# Swaps in a minibinder against a Streptomyces DUF6415 protein

The target is a DUF6415 family natural product biosynthesis protein from Streptomyces.

Target sequence: MQDVAIALGLADMAPTGPTTRDVITRLRAHIEASLDGADRFVLTVPRTAHRRYIVSETIQHARSLIAAPVDQGDPAARLRLLAKAADHLSQYAQAYSIRRDGL

Starting binder: SDEELSIEEMIDIFASYLVKKYGIKEDGARKRAREIFSDADDDNDGVSEDTTREIRRFILFLIDLLA

In silico complex, binder last:
Amino acid sequence: MQDVAIALGLADMAPTGPTTRDVITRLRAHIEASLDGADRFVLTVPRTAHRRYIVSETIQHARSLIAAPVDQGDPAARLRLLAKAADHLSQYAQAYSIRRDGL
Amino acid sequence: SDEELSIEEMIDIFASYLVKKYGIKEDGARKRAREIFSDADDDNDGVSEDTTREIRRFILFLIDLLA
């Protein structure tokens, strides 16, 4: 995902200003778009599997990240967290789509 | 970059997260972390490199979260 790479690059460059805010906004939108599929992916993971805890925790933190104001906190830290959360959730949503097609 | 974390380093990071989140003692947190990681580390049939990679990605996310 192109915005993930942009965000990680920006995080290394002491990011401020409207470009940084725009990337944060787009990453939040990516997370929003992936939430339904990621939630459904969790339900496909056996309740007894330790992977289910990891996936569920990642989704919970992603929700907390997008619930916070766009300009909250250190932008570099925010960009890294949003980038990783968006990347992980998009992979979970994709994994759900693959499993749904196999039903 | 080369970010090889040993299993013990990953347990330490995950235990720190569990202590912070649940307020439990470090020894209990380490035990819980080892339980969660045991399937990925102990699997000979299909708990794959993908599961280990997923755990490693989660730990890298926690490092940023705890910073």

All structures and binding outcomes described here come from computation, and none has been measured.

## Trial 1: I36->F

What does I36->F do in the binder's second helix? It is expected to enhance affinity, and the variant becomes the incumbent, the design that further swaps build on. Both side chains rest against target H50, Y53 and I54. With the partners unchanged, the likely explanation is that a broad ring fits this partly aromatic patch better.

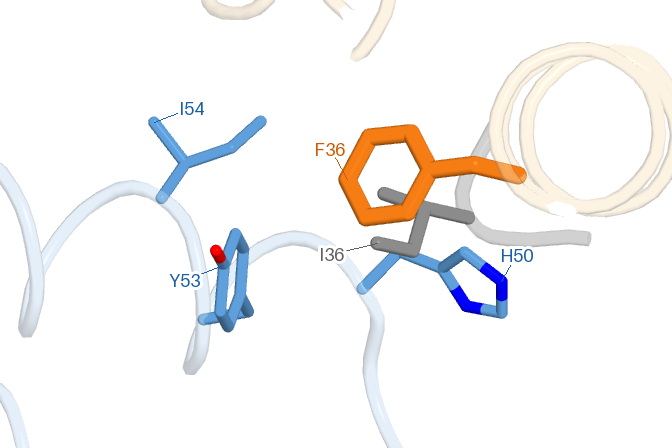
I36->F, with the old side chain gray, the new one orange, and target H50, Y53 and I54 blue. Only one of the repeated predictions is pictured each time, with dashes for its possible hydrogen bonds; only those that persist from model to model count as bonds in the text.

## Trial 2: F14->I and F58->P

How does the binder fare with F14->I in its first helix and F58->P in its third? It is predicted to bind far more weakly. In the incumbent, F14 lies against target Y53, and F58 against target I54 and E57. The variant has no reliable placement. Proline may disrupt the helix, but either lost ring could also matter.

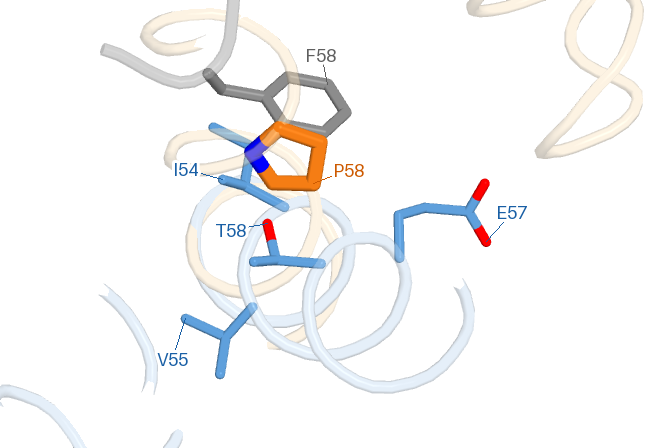
F58->P overlaid on the earlier pose, with target I54, V55, E57 and T58.

## Trial 3: Y22->H

What follows from Y22->H in the first helix? Predicted affinity hardly moves, so the incumbent stays. Binder Y22 hydrogen-bonds to target Y53, which the shorter histidine only grazes, suggesting that this bond is dispensable. At target H50, binder A40 gains a contact while binder D39 loses a hydrogen bond.

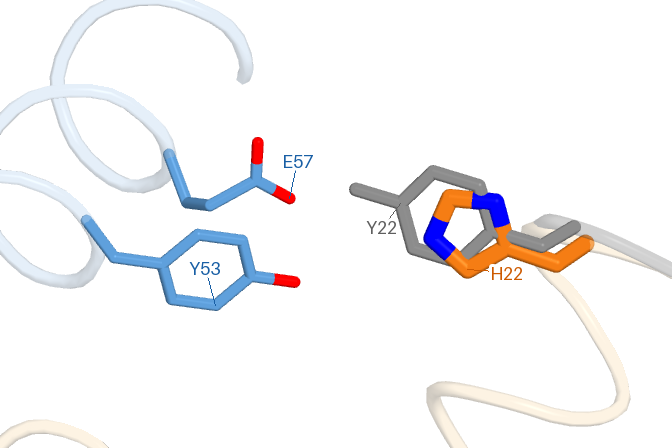
Y22->H beside target Y53 and E57.

## Trial 4: Y22->H and K25->E

What if Y22->H comes with the loop swap K25->E? The pair is level with the incumbent by the score and is not kept. Histidine again only brushes target Y53, and binder position 25 has no lasting target contact with either charge. Target H50 trades its hydrogen bond with binder D39 for one with the F36 backbone, and binder R57 gains one to target H88.

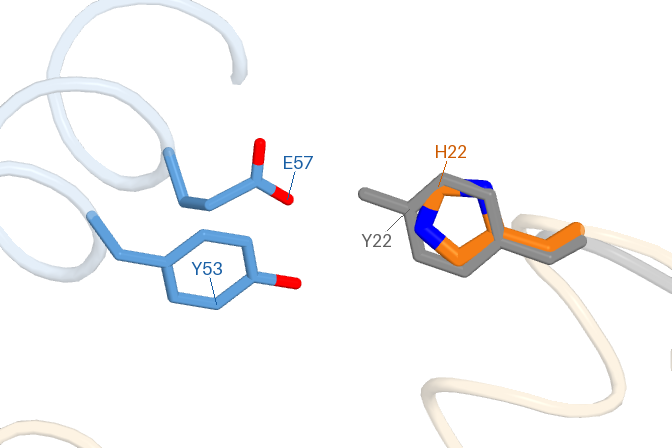
Y22->H with target Y53 and E57.

## Trial 5: E54->Y

How does E54->Y in the third helix affect binding? It is expected to hurt greatly, and E54 is retained. This glutamate lies against target R51 and forms a salt bridge with it. Tyrosine removes the complementary charge and adds bulk, either of which may explain why no convincing bound arrangement emerges.

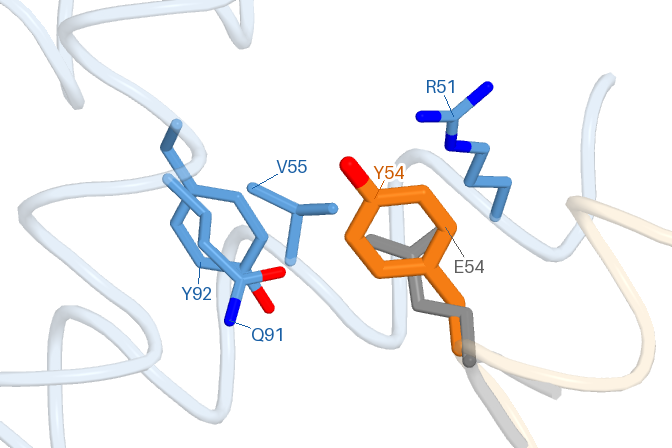
E54->Y with target R51, V55, Q91 and Y92.

## Trial 6: K21->Y

What comes of K21->Y in the first helix? The variant is predicted to bind about as tightly and is set aside. Lysine's salt bridge to target E57 and hydrogen bond to target Q60 give way to ring packing against target H61. Binder Y22 shifts its hydrogen bond from target Y53 to E57, perhaps compensating. Target H50 loses contact with binder D39 and bonds to the F36 backbone.

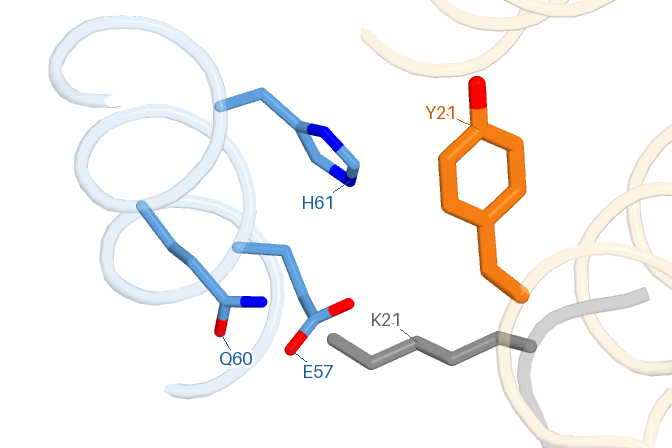
K21->Y with target E57, Q60 and H61.

## Trial 7: R57->N

Does R57->N in the third helix change the prediction? It is expected neither to help nor to hurt, so R57 stays. Asparagine preserves the contact with target H88 but lacks arginine's hydrogen bond to target Q91. The long, charged side chain therefore seems optional here.

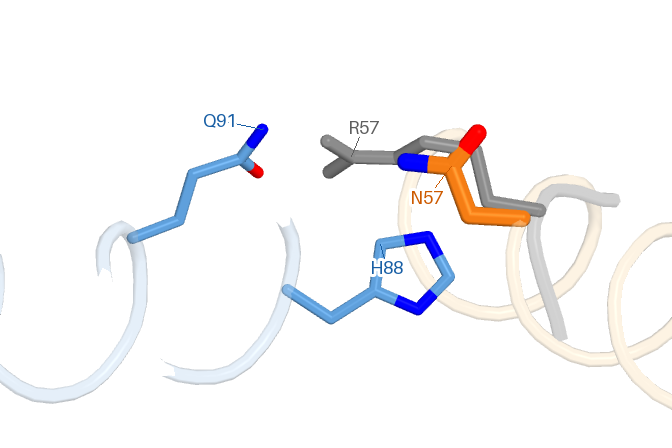
R57->N beside target H88 and Q91.

## Trial 8: F14->A and D39->T

What happens when F14->A accompanies D39->T in the second helix? The pair is far inferior by the score and is dropped. Binder F14 normally meets target Y53, while D39 touches and hydrogen-bonds to target H50; the variant cannot be placed with confidence. Earlier variants shed the D39 contacts harmlessly, which casts suspicion on the missing ring, although neither swap is tested alone.

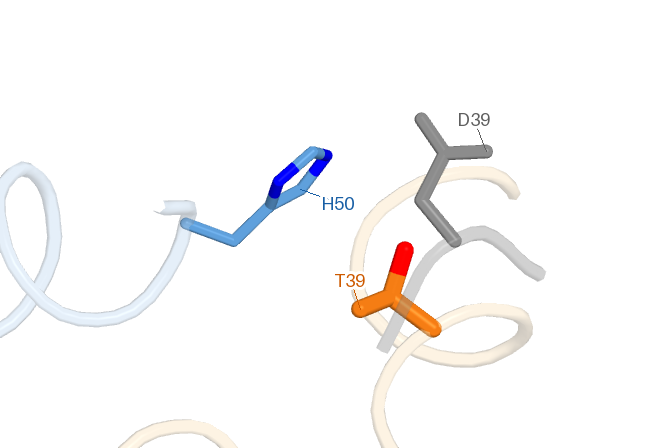
D39->T overlaid on the earlier pose, with target H50.

## Trial 9: I7->L and N44->D

Where do I7->L in the first helix and N44->D in a loop leave the design? Expected affinity is essentially unchanged, and the incumbent stands. Neither position steadily engages the target, before or after. Binder D39 again releases target H50, which bonds to the binder's F36 backbone instead.

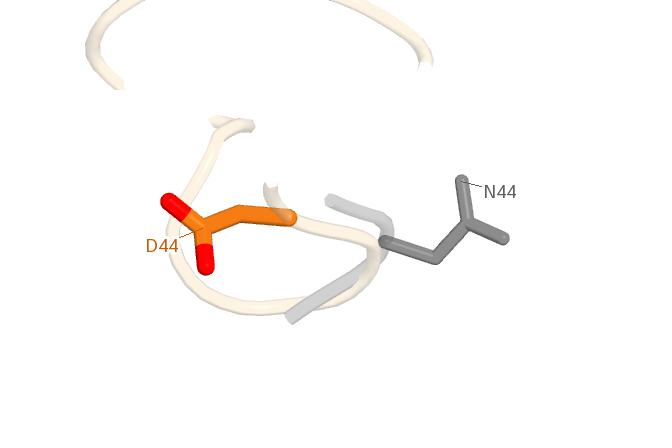
N44->D, with the old binder overlaid on the new pose and no target residue near enough to draw.

## Trial 10: Y17->M and Y22->W

What is the effect of Y17->M with Y22->W, both in the first helix? Together they are expected to reduce affinity sharply, so both tyrosines stay. Binder Y17 hydrogen-bonds to target E57 and H61 and leans on the latter, while Y22 bonds to target Y53. The variant yields no trustworthy pose. Methionine cannot reproduce tyrosine's hydroxyl bonds, but tryptophan's bulk could also be responsible.

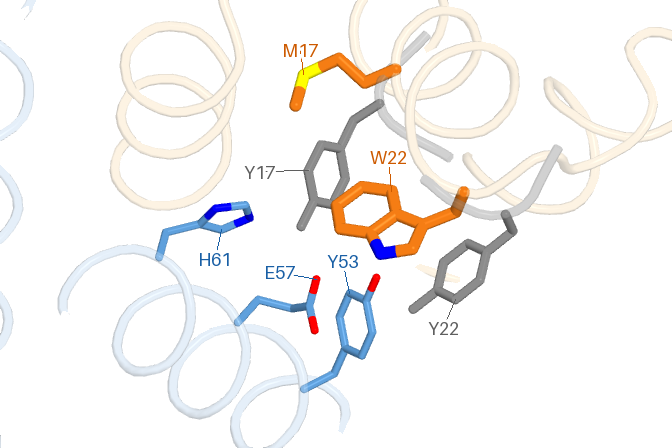
Y17->M and Y22->W overlaid on the earlier pose, with target Y53, E57 and H61.

## Trial 11: A40->I and A67->Q

How do A40->I in the second helix and A67->Q at the binder's C-terminus fare? This variant is predicted to bind more tightly and becomes the incumbent. Neither position holds a steady target contact in either form. Elsewhere, binder F61 gains packing against target T58 and K84, while the backbone of binder L60 loses a hydrogen bond to that lysine. The effect may be indirect; the contacts do not reveal which swap matters.

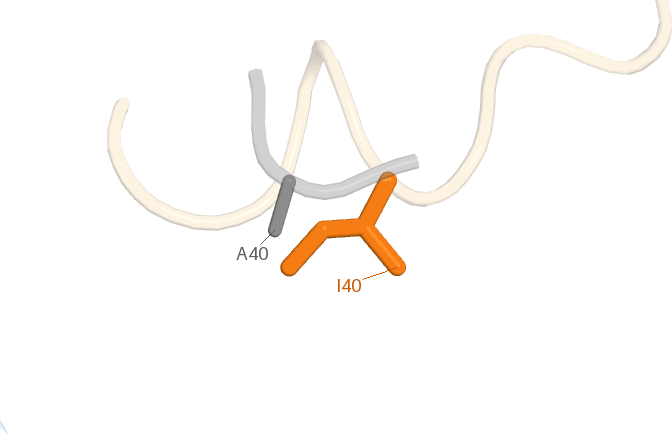
A40->I, with no target residue close enough to show.

## Trial 12: F58->W

What does F58->W do in the third helix? By the score it roughly ties the incumbent, which keeps F58. Phenylalanine sits against target I54 and E57, whereas tryptophan meets target Y53 and I54 and hydrogen-bonds to target T58. Binder F61 also reaches target A85. The site apparently accommodates either aromatic side chain.

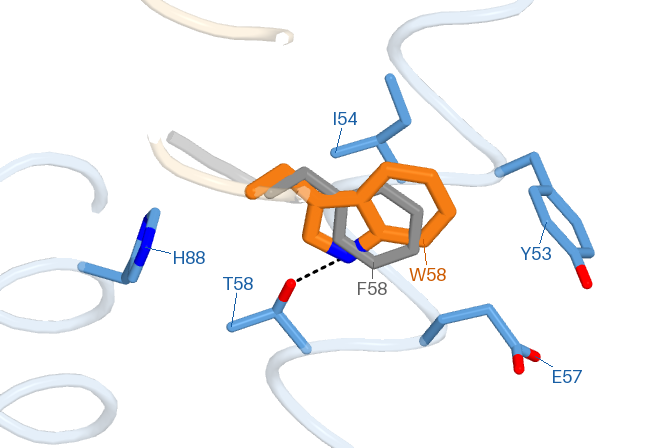
F58->W among target Y53, I54, E57, T58 and H88.

## Trial 13: K21->Y and V47->D

What if K21->Y is paired with the loop swap V47->D? Little change in affinity is predicted, and neither is adopted. Binder position 21 again exchanges polar bonds to target E57 and Q60 for packing against target H61, as binder Y22 turns to E57. Binder position 47 still has no stable target partner, although binder D43 now touches target A49.

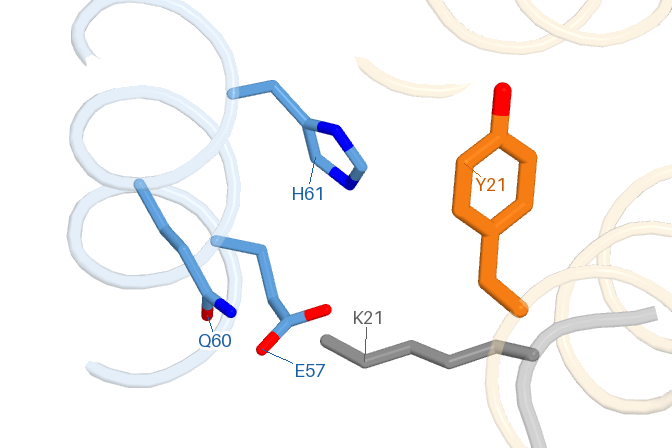
K21->Y near target E57, Q60 and H61.

## Trial 14: V47->D and T51->L

And V47->D with T51->L in the third helix? Modelled binding is about the same, leaving the incumbent in place. Leucine reaches target R51, where threonine makes no lasting contact, and binder position 47 remains unengaged. An added contact need not improve the prediction.

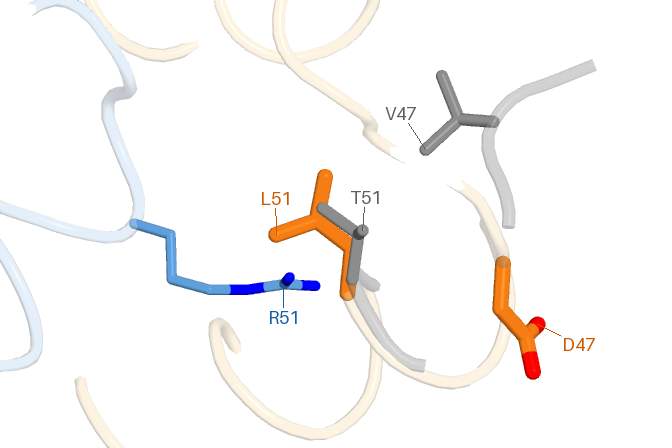
T51->L and V47->D with target R51.

## Trial 15: K21->Y

How does K21->Y alone behave in the binder carrying I40 and Q67? It is neither superior nor inferior by the score, so K21 stays. The ring meets target H61 in place of lysine's bonds to target E57 and Q60. Binder Y22 again switches to target E57, and binder F58 picks up target Y53. The two arrangements appear comparable.

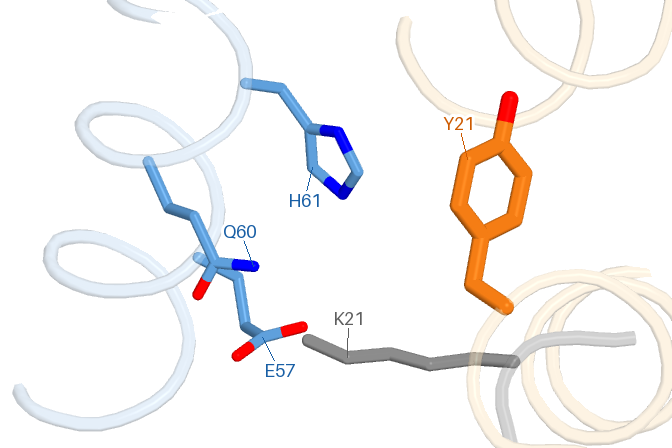
K21->Y alongside target E57, Q60 and H61.

## Trial 16: F36->L

What results from F36->L in the second helix? The swap is expected to reduce affinity and is rejected. Leucine keeps the contact with target H50 but loses Y53 and I54, and binder F61 slips away from target T58 and K84. Since isoleucine reaches the same residues as phenylalanine, shape as well as size probably matters here.

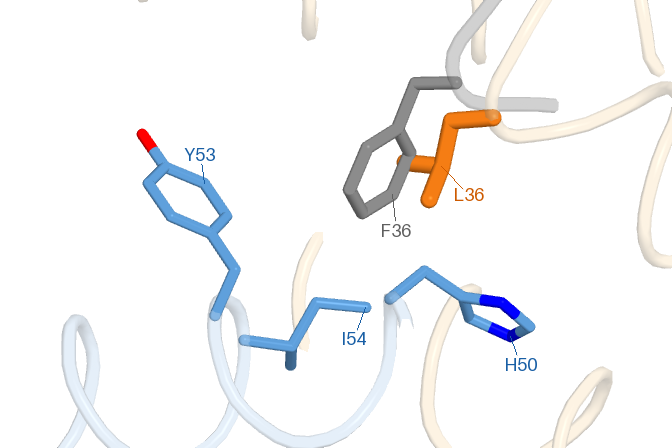
F36->L with target H50, Y53 and I54.

## The design with I36->F, A40->I and A67->Q

The best design overall carries these swaps and is predicted to bind more tightly than the start, with a confidently modelled interface.

Final binder: SDEELSIEEMIDIFASYLVKKYGIKEDGARKRAREFFSDIDDDNDGVSEDTTREIRRFILFLIDLLQ

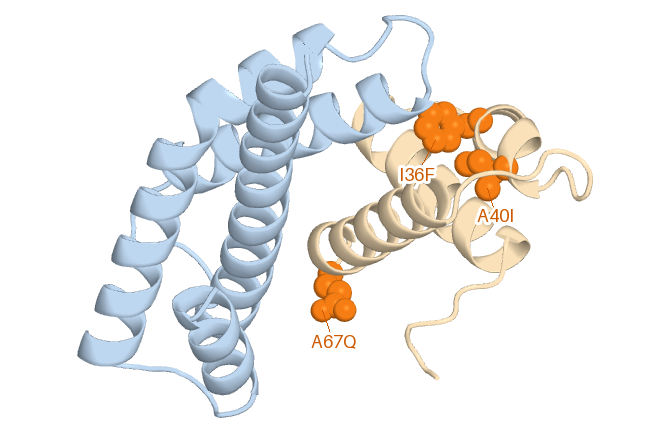
The final complex, with the target pale blue, the binder pale orange and the changed side chains as orange spheres.

The predictions favor aromatic side chains against the target's H50, Y53 and I54 patch: phenylalanine at binder position 36, phenylalanine or tryptophan at 58, and probably phenylalanine at 14. They also favor binder E54 opposite target R51, and probably binder Y17 against target E57 and H61. Binder F61, D64 and L65 gather around target L81, with D64 salt-bridging target K84, but no trial swaps them.

Binder positions 21, 22 and 57 are more forgiving, accepting tyrosine, histidine and asparagine respectively without predicted gain. The predictions argue against leucine at 36 and tyrosine at 54. They also discourage proline at 58 and removing the rings at 14 or 17, though that evidence comes only from paired swaps.